A minibinder against acyl-coenzyme A thioesterase 13

A loop proline sat in the middle of the modelled binding site on acyl-coenzyme A thioesterase 13 from Chromadorea, with a helical surface to one side and the C-terminal tail to the other. Structures and outcomes alike were computed rather than measured, each verdict reflecting how a prediction model rated the variant's interface.

Target sequence: MASKYMQLAKEIVKNFGNKGNFAGVAGAGNCRAIHAEEGNIRVEFEVEKDQTNHFETLHGGCTATLIDNYTTAALLLTKQARPGVSVDLHVTYLSAAKIGETLVLDSTVTKQGRTLAFTKAELYRKRDNVMIATGVHTKAFPAMKKSE

Starting binder, 71 residues: DRYYRRLFRRKFREKYGDKADDVKIKSVAWMSPAIVIVDGVLPNEDDPDEPLLYRLVIDYDHGLPVIRQTN

Predicted starting complex, target first:
């Protein structure tokens, strides 16, 4: 039985796969939501060939794109429901992940104020909990301009 | 903003049904050139002092429209 946050998380994941979406190119729409609550989304996925470099390991740019998407998703799971504009995205690459490995991406809002939000992500291999990458993503909420 | 008001009502109807005709769209606003926020209100029959709040988030950088209740 899915909570309201889990239902929203599944909708967000599906939308990441929409046509013409760069998140879909990185495979964000092929993830499965396994946990969701306010300000937190955890998904899992298997590394696919089109996410890899020539050595058949997960491409660092793909990792960064997934972290960007899922830390934004975590913000959409807050009461404020604001995706924000990226200010800083920092990714630390710790271990390689190979085609067919199941990875978990756990994304969390660590603090949200009126003008800034701070988020983090952990990407780890499900089999043995080896950390593949970590990220921090700072989002800003500029003053909104109403439609004229 | 007519396009975004129509999009809000369509997305509301797809997810929440025929109460889409009762929702009142309160604002259409831009957070950035790529992000549009549309806010709407529906009367709360169970608690008239606490209207139901809905938000459509359109984020072209992440390929979203997502509509949700915020309260």
């Amino acid at each position: 039985m899915a909570s309201k946050y889990m239902q929203l998380a599944k909708e967000i994941v599906k939308n990441f796969g929409n046509k013409g979406n760069f998140a879909g190119v990185a495979g964000a729409g092929n993830c499965r939501a396994i946990h969701a609550e306010e300000g937190n989304i955890r998904v899992e996925f298997e590394v696919e060939k089109d996410q890899t470099n020539h050595f058949e390991t997960l491409h660092g740019g793909c990792t960064a794109t997934l972290i960007d998407n899922y830390t934004t998703a975590a913000l959409l799971l807050t009461k404020q429901a604001r995706p924000g504009v990226s200010v800083d995205l920092h990714v630390t690459y710790l271990s390689a992940a190979k085609i067919g490995e199941t990875l978990v991406l756990d994304s969390t809002v660590t603090k949200q104020g009126r003008t800034l939000a701070f988020t983090k992500a952990e990407l780890y291999r499900k089999r043995d909990n080896v950390m593949i990458a970590t990220g921090v993503h700072t989002k800003a909420f500029p003053a909104m301009k109403k439609s004229e | 903003d007519r396009y975004y008001r129509r999009l809000f009502r369509r997305k509301f109807r797809e997810k929440y049904g025929d109460k889409a005709d009762d929702v009142k769209i309160k604002s259409v606003a831009w957070m950035s050139p790529a992000i549009v926020i549309v806010d709407g209100v529906l009367p709360n029959e169970d608690d008239p002092d606490e209207p139901l709040l809905y938000r459509l988030v359109i984020d072209y950088d992440h390929g979203l429209p997502v509509i949700r209740q915020t309260n």

That proline, Pro83, met the binder's sheet at Ile35, Val57 and Asp59. The binder's first strand paired with the target's tail, while its fourth strand lay against the target's Leu8, Ile12, Asn15 and Phe16. Each variant was made from and compared with the parent, meaning the best design up to that point.

A29Q, in the first strand, left predicted binding about the same. Ala29 had rested against Met144 and Lys146 of the target's tail, and glutamine kept only the contact with Met144. The longer polar side chain appeared to fit without adding anything useful, and the parent was retained.

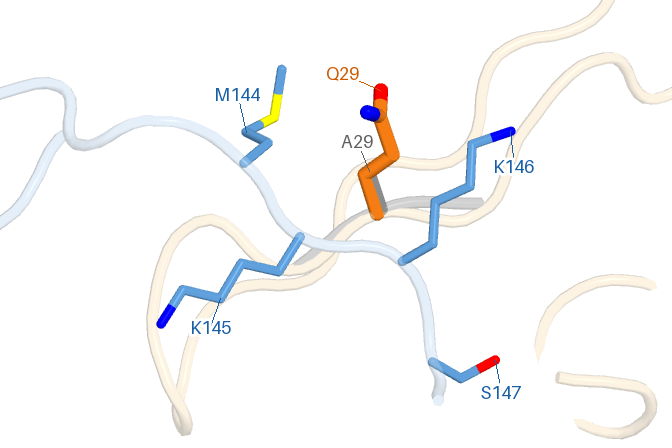
A29Q with target Met144, Lys145, Lys146 and Ser147, showing the old side chain in gray, the new one in orange and target residues in blue. The close-ups each come from a single predicted structure, whose polar contacts are dashed; the description keeps to bonds found in a majority of the models.

W30R+T70I scored above the parent and replaced it. Position 30, in the first strand, made the same main-chain hydrogen bond to target Lys145 with either side chain, and loop position 70 only grazed target Lys79 and Ala81 before and after. Elsewhere, binder Met31 gained contact with target Pro142, and the backbone of binder His62 lost its hydrogen bond to target Asn21. These shifts did not readily explain the gain, and neither substitution could be credited alone.

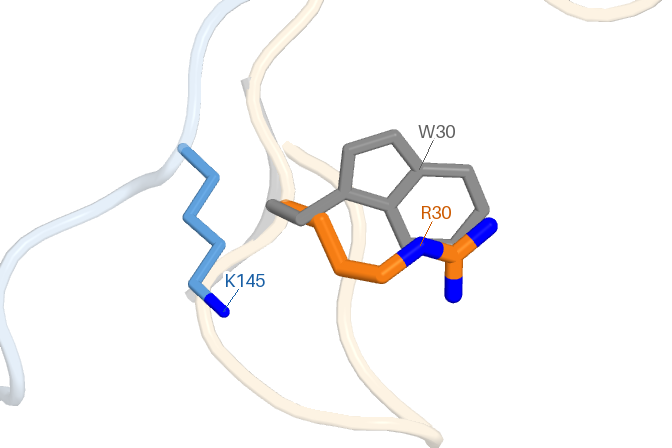
W30R beside target Lys145.

With R55E, in the third strand, predicted binding was weaker. Arg55 had hydrogen-bonded to the backbone of target Gln80 and lain against Ala81, whereas glutamate formed a salt bridge with target Arg82. Binder Ile37 also reached Arg82, and binder His62 gained a hydrogen bond to target Thr72. However, binder Val57 and Arg68 both let go of target Leu76, and Arg68 left target Leu8 and came close to the like charge of Arg82. The new ion pair seemed a poor exchange for the original arrangement.

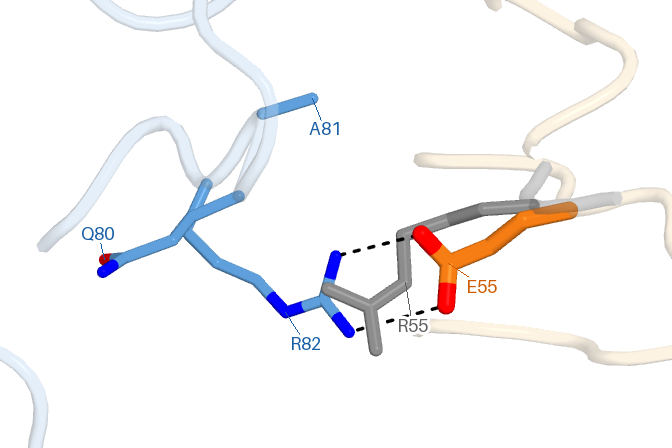
R55E with target Gln80, Ala81 and Arg82.

A29G made no appreciable difference to the calculation and was not kept. Without the alanine methyl group, this first-strand position merely brushed target Met144, Lys145 and Lys146. Together with the glutamine result, that suggested the side chain here contributed little.

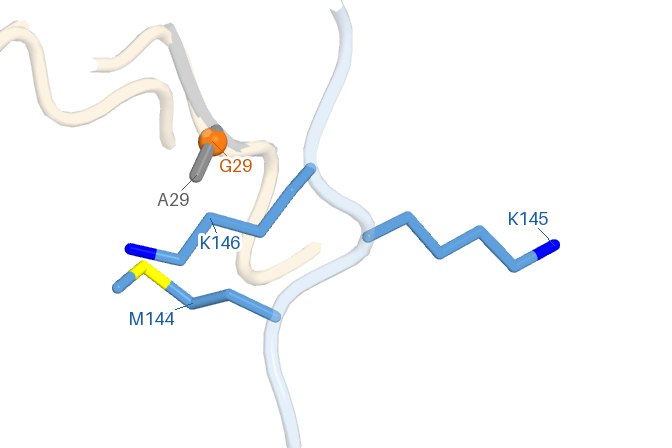
A29G alongside target Met144, Lys145 and Lys146.

D59Y+H62Y scored far below the parent. Asp59, in the third strand, had touched target Pro83, and His62, in the following loop, had hydrogen-bonded to target Asp68 while nestling against Asn69 and Thr72. The variant could not be placed reliably on the target, so its contacts were unknown. Crowding by the larger rings was plausible, but either tyrosine could have been responsible.

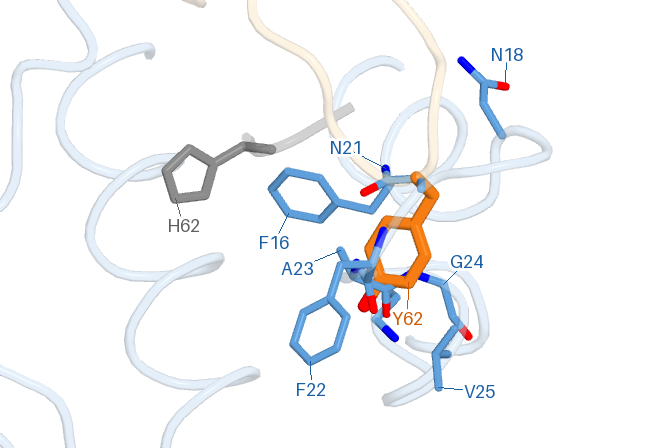
H62Y, with the variant laid onto the parent's pose, among target Phe16, Asn18, Asn21, Phe22, Ala23, Gly24, Val25 and Ala28.

I37Y, in the second strand, made the modelled interface deteriorate sharply. Isoleucine had made a hydrophobic contact with target Met144, and with tyrosine no trustworthy binding mode emerged. Here the loss belonged to a single substitution. A compact, beta-branched side chain suits a strand, and the space beside the methionine probably could not take a long ring with a polar tip.

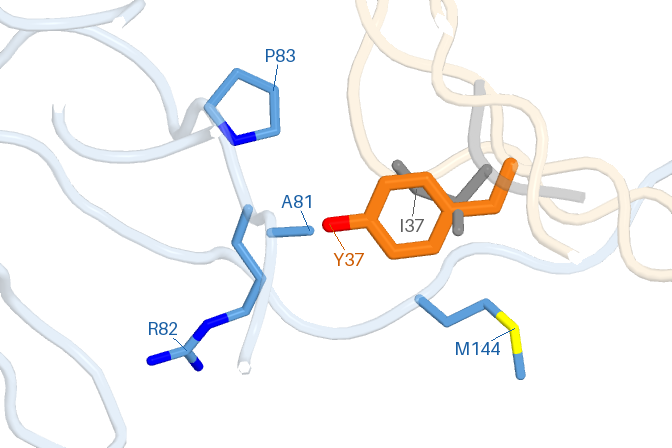
I37Y with target Ala81, Arg82, Pro83 and Met144.

The R55L variant was expected to be a much weaker binder, and its position on the target was uncertain. A leucine side chain cannot supply the hydrogen bond that Arg55 gave to the backbone of target Gln80, nor the salt bridge that glutamate found with target Arg82. Having no polar link to this loop may be why it fared worse than either.

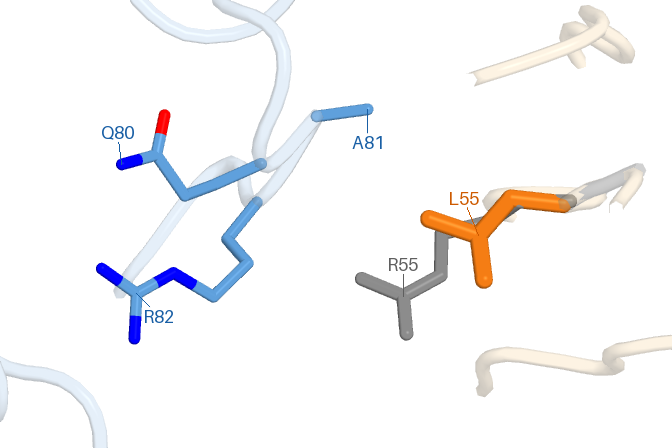
R55L, superimposed on the parent's pose, near target Gln80, Ala81 and Arg82.

I35T was disfavored by the calculation. This second-strand residue still touched target Pro83, and binder His62 gained a hydrogen bond to target Thr72, so no lost contact accounted for the result. Threonine keeps the branching of isoleucine but is smaller and more polar, and it presumably covered the nonpolar proline ring less well.

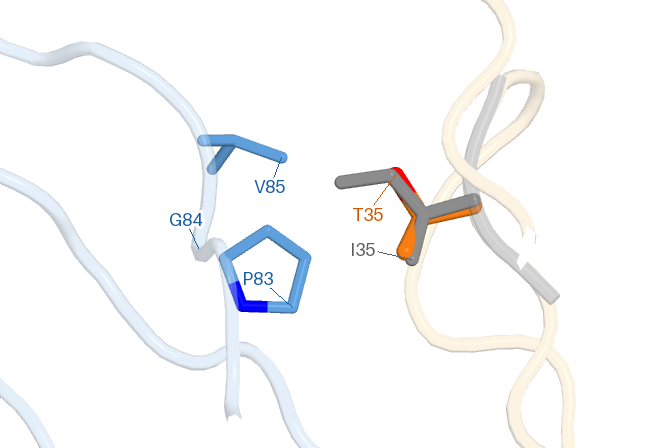
I35T next to target Pro83, Gly84 and Val85.

For M31K+D59S, predicted binding was far weaker. Met31, in the first strand, had lain against target Phe141, Pro142 and Met144, and Asp59 against target Pro83. The variant gave no dependable complex to compare. Putting a charge into that hydrophobic patch would probably be costly, although its effect could not be separated from that of the serine.

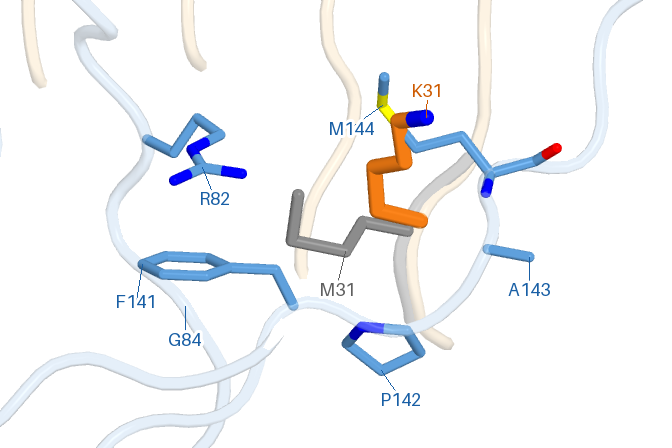
M31K, overlaid on the parent's pose, with target Arg82, Gly84, Phe141, Pro142, Ala143 and Met144.

R55W+G63Y was strongly disfavored, and the model settled on no convincing placement. Tryptophan removed the arginine that had bonded to the backbone of target Gln80. Gly63, at the start of the fourth strand, had only skimmed target Asn15, Phe16, Asn18 and Asn21, and a tyrosine there might have crowded them or strained the binder's turn. Either change could have been enough.

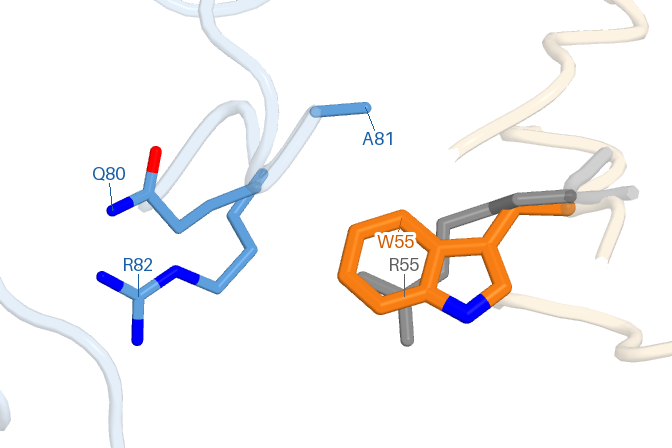
R55W, placed in the parent's pose, beside target Gln80, Ala81 and Arg82.

K19L+R30H scored about level with the parent and was not carried forward. Loop position 19 had no persistent contact with the target as either residue, and His30 preserved the main-chain hydrogen bond to target Lys145. Binder Ser27 picked up target Lys146, while binder Ile37 lost target Met144. The pairing at position 30 had now survived tryptophan, arginine and histidine, as one would expect of a bond between backbones.

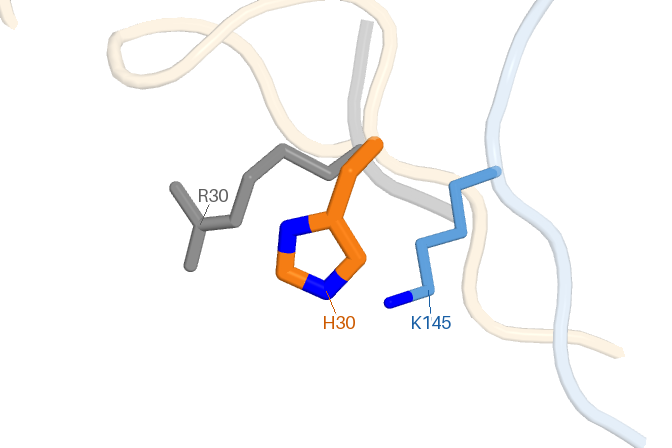
R30H beside target Lys145.

R55D weakened predicted binding. Like glutamate, aspartate traded the contacts with target Gln80 and Ala81 for a salt bridge to Arg82. Binder Val57 again lost target Leu76, and binder Arg68 lost target Leu8 and Leu76. New contacts from binder Ile37, His62 and Arg68, to target Arg82, Thr72 and the Lys79 backbone respectively, evidently did not compensate. The agreement between the two acids suggested that pairing with Arg82 drew the sheet into a less favorable seating.

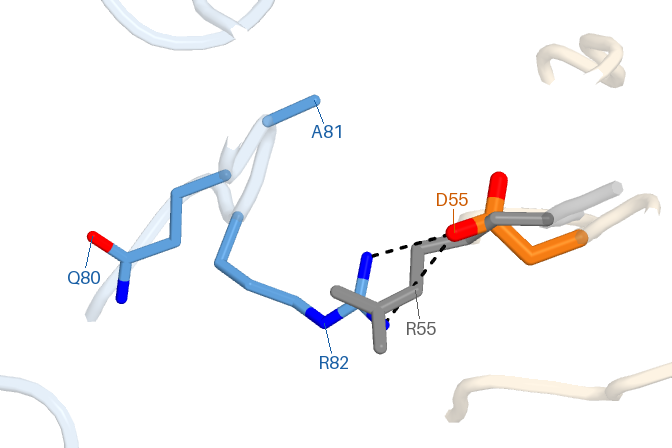
R55D with target Gln80, Ala81 and Arg82.

The modelled interface deteriorated with H62N+V66M. In the binder's loop, asparagine hydrogen-bonded to target Asn69 but gave up the histidine's bond to target Asp68 and its close fit against that helix. In the fourth strand, methionine kept the valine's contact with target Ile12 and extended to Glu11, while binder Leu64 gained target Asn15. Loss of the histidine's interactions was a reasonable explanation, though the methionine was not tested separately.

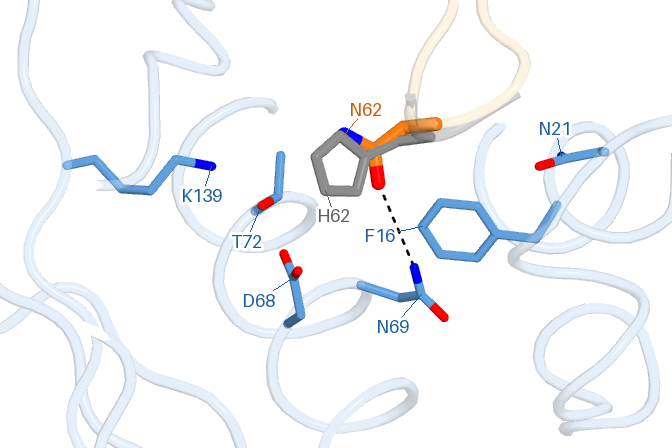
H62N among target Phe16, Asn21, Asp68, Asn69, Thr72 and Lys139.

R68T, in the fourth strand, gave stronger predicted binding and became the new parent. Arginine had touched target Leu8 and Ala81 and hydrogen-bonded to the backbones of target Leu76 and Thr78. Threonine kept only Leu8, but binder Val66 now reached that leucine too, and the backbone of binder Gln69 formed a hydrogen bond with target Lys4. A short, strand-favoring residue may have let the strand settle along the target's N-terminal helix, outweighing the bonds given up.

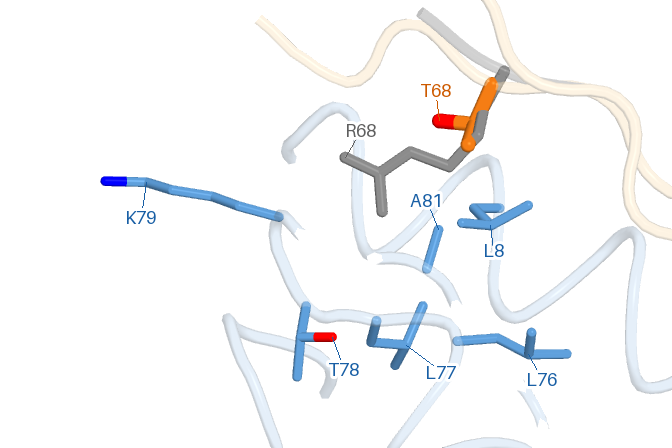
R68T with target Leu8, Leu76, Leu77, Thr78, Lys79 and Ala81.

D59G+L64F fell far below this parent in the calculation. Asp59 had contacted target Pro83, and Leu64, in the fourth strand, target Phe16, but the variant's docking was too uncertain to interpret. Glycine could have loosened the third strand, or phenylalanine could have been too bulky against Phe16. Every variant that altered Asp59 had fared very poorly, though always with a second substitution present.

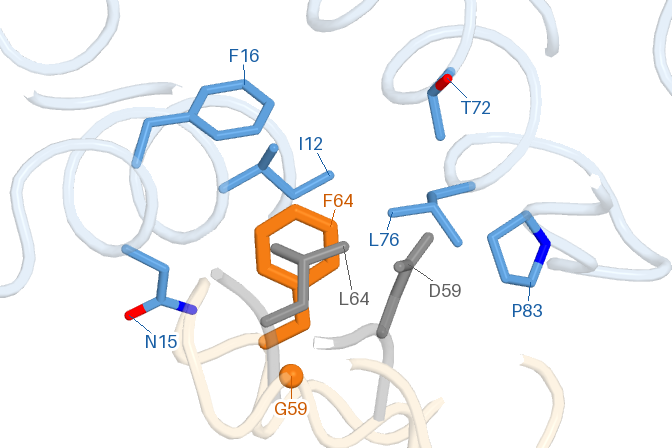
L64F and D59G with target Ile12, Asn15, Phe16, Thr72, Leu76 and Pro83.

K15Y+H62F was expected to be a weaker binder than the parent. Lys15, in the binder's first helix, had formed a salt bridge with target Glu11, and tyrosine found no lasting partner. Phe62 stayed against target Asn69 and Thr72, kept the backbone bond to Asn21 and touched Phe16 and Asp68, but its ring could not hydrogen-bond to the aspartate. Binder Leu64 also moved from target Phe16 to Asn15. Either lost polar interaction, or the displaced leucine, might have contributed.

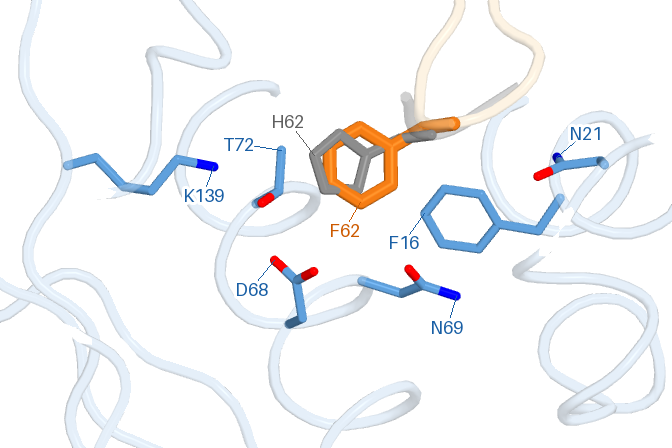
H62F among target Phe16, Asn21, Asp68, Asn69, Thr72 and Lys139.

The best design overall was W30R+T70I+R68T, which scored above the starting binder and had a confidently predicted interface.

Final sequence: DRYYRRLFRRKFREKYGDKADDVKIKSVARMSPAIVIVDGVLPNEDDPDEPLLYRLVIDYDHGLPVITQIN

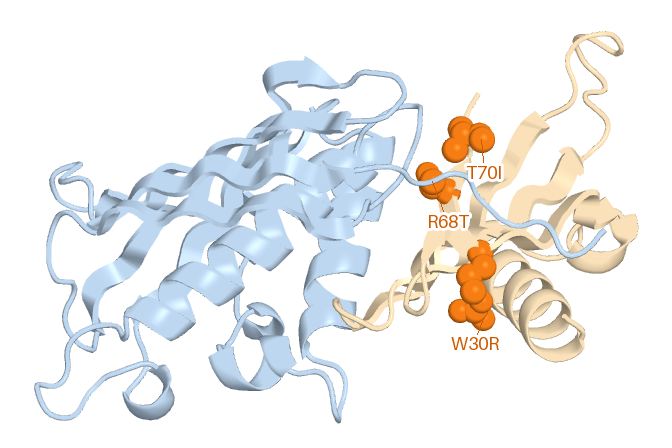
The whole final complex, with the target in pale blue, the binder in pale orange and the side chains that differ from the start as orange spheres.

The predictions favored a binder whose sheet covered target Pro83 and Met144 with moderately sized hydrophobic side chains. The clearest evidence was for binder Ile35, where a smaller polar residue was disfavored, and Ile37, where a large aromatic one was strongly so, with Met31 and Val57 completing that surface. Binder position 55 did best as arginine bonded to the target's loop backbone, while acids fared worse despite a new salt bridge, and leucine much worse. The first strand held the target's tail through backbone pairing, with some freedom in the side chains at binder positions 29 and 30.

Along the target's N-terminal helix, the calculation preferred a short threonine to arginine at binder position 68, in line with the aliphatic Leu64 and Val66. It also favored keeping binder His62 against target Asp68 and binder Lys15 against target Glu11, along with the binder's Met31, Asp59 and Gly63, although these, like Leu64 and Val66, were changed only in pairs. The changes to avoid, on these predictions, were added aromatic bulk within the interface, polar or charged groups on its hydrophobic patches, and removal of the polar links at binder positions 55 and, less certainly, 62.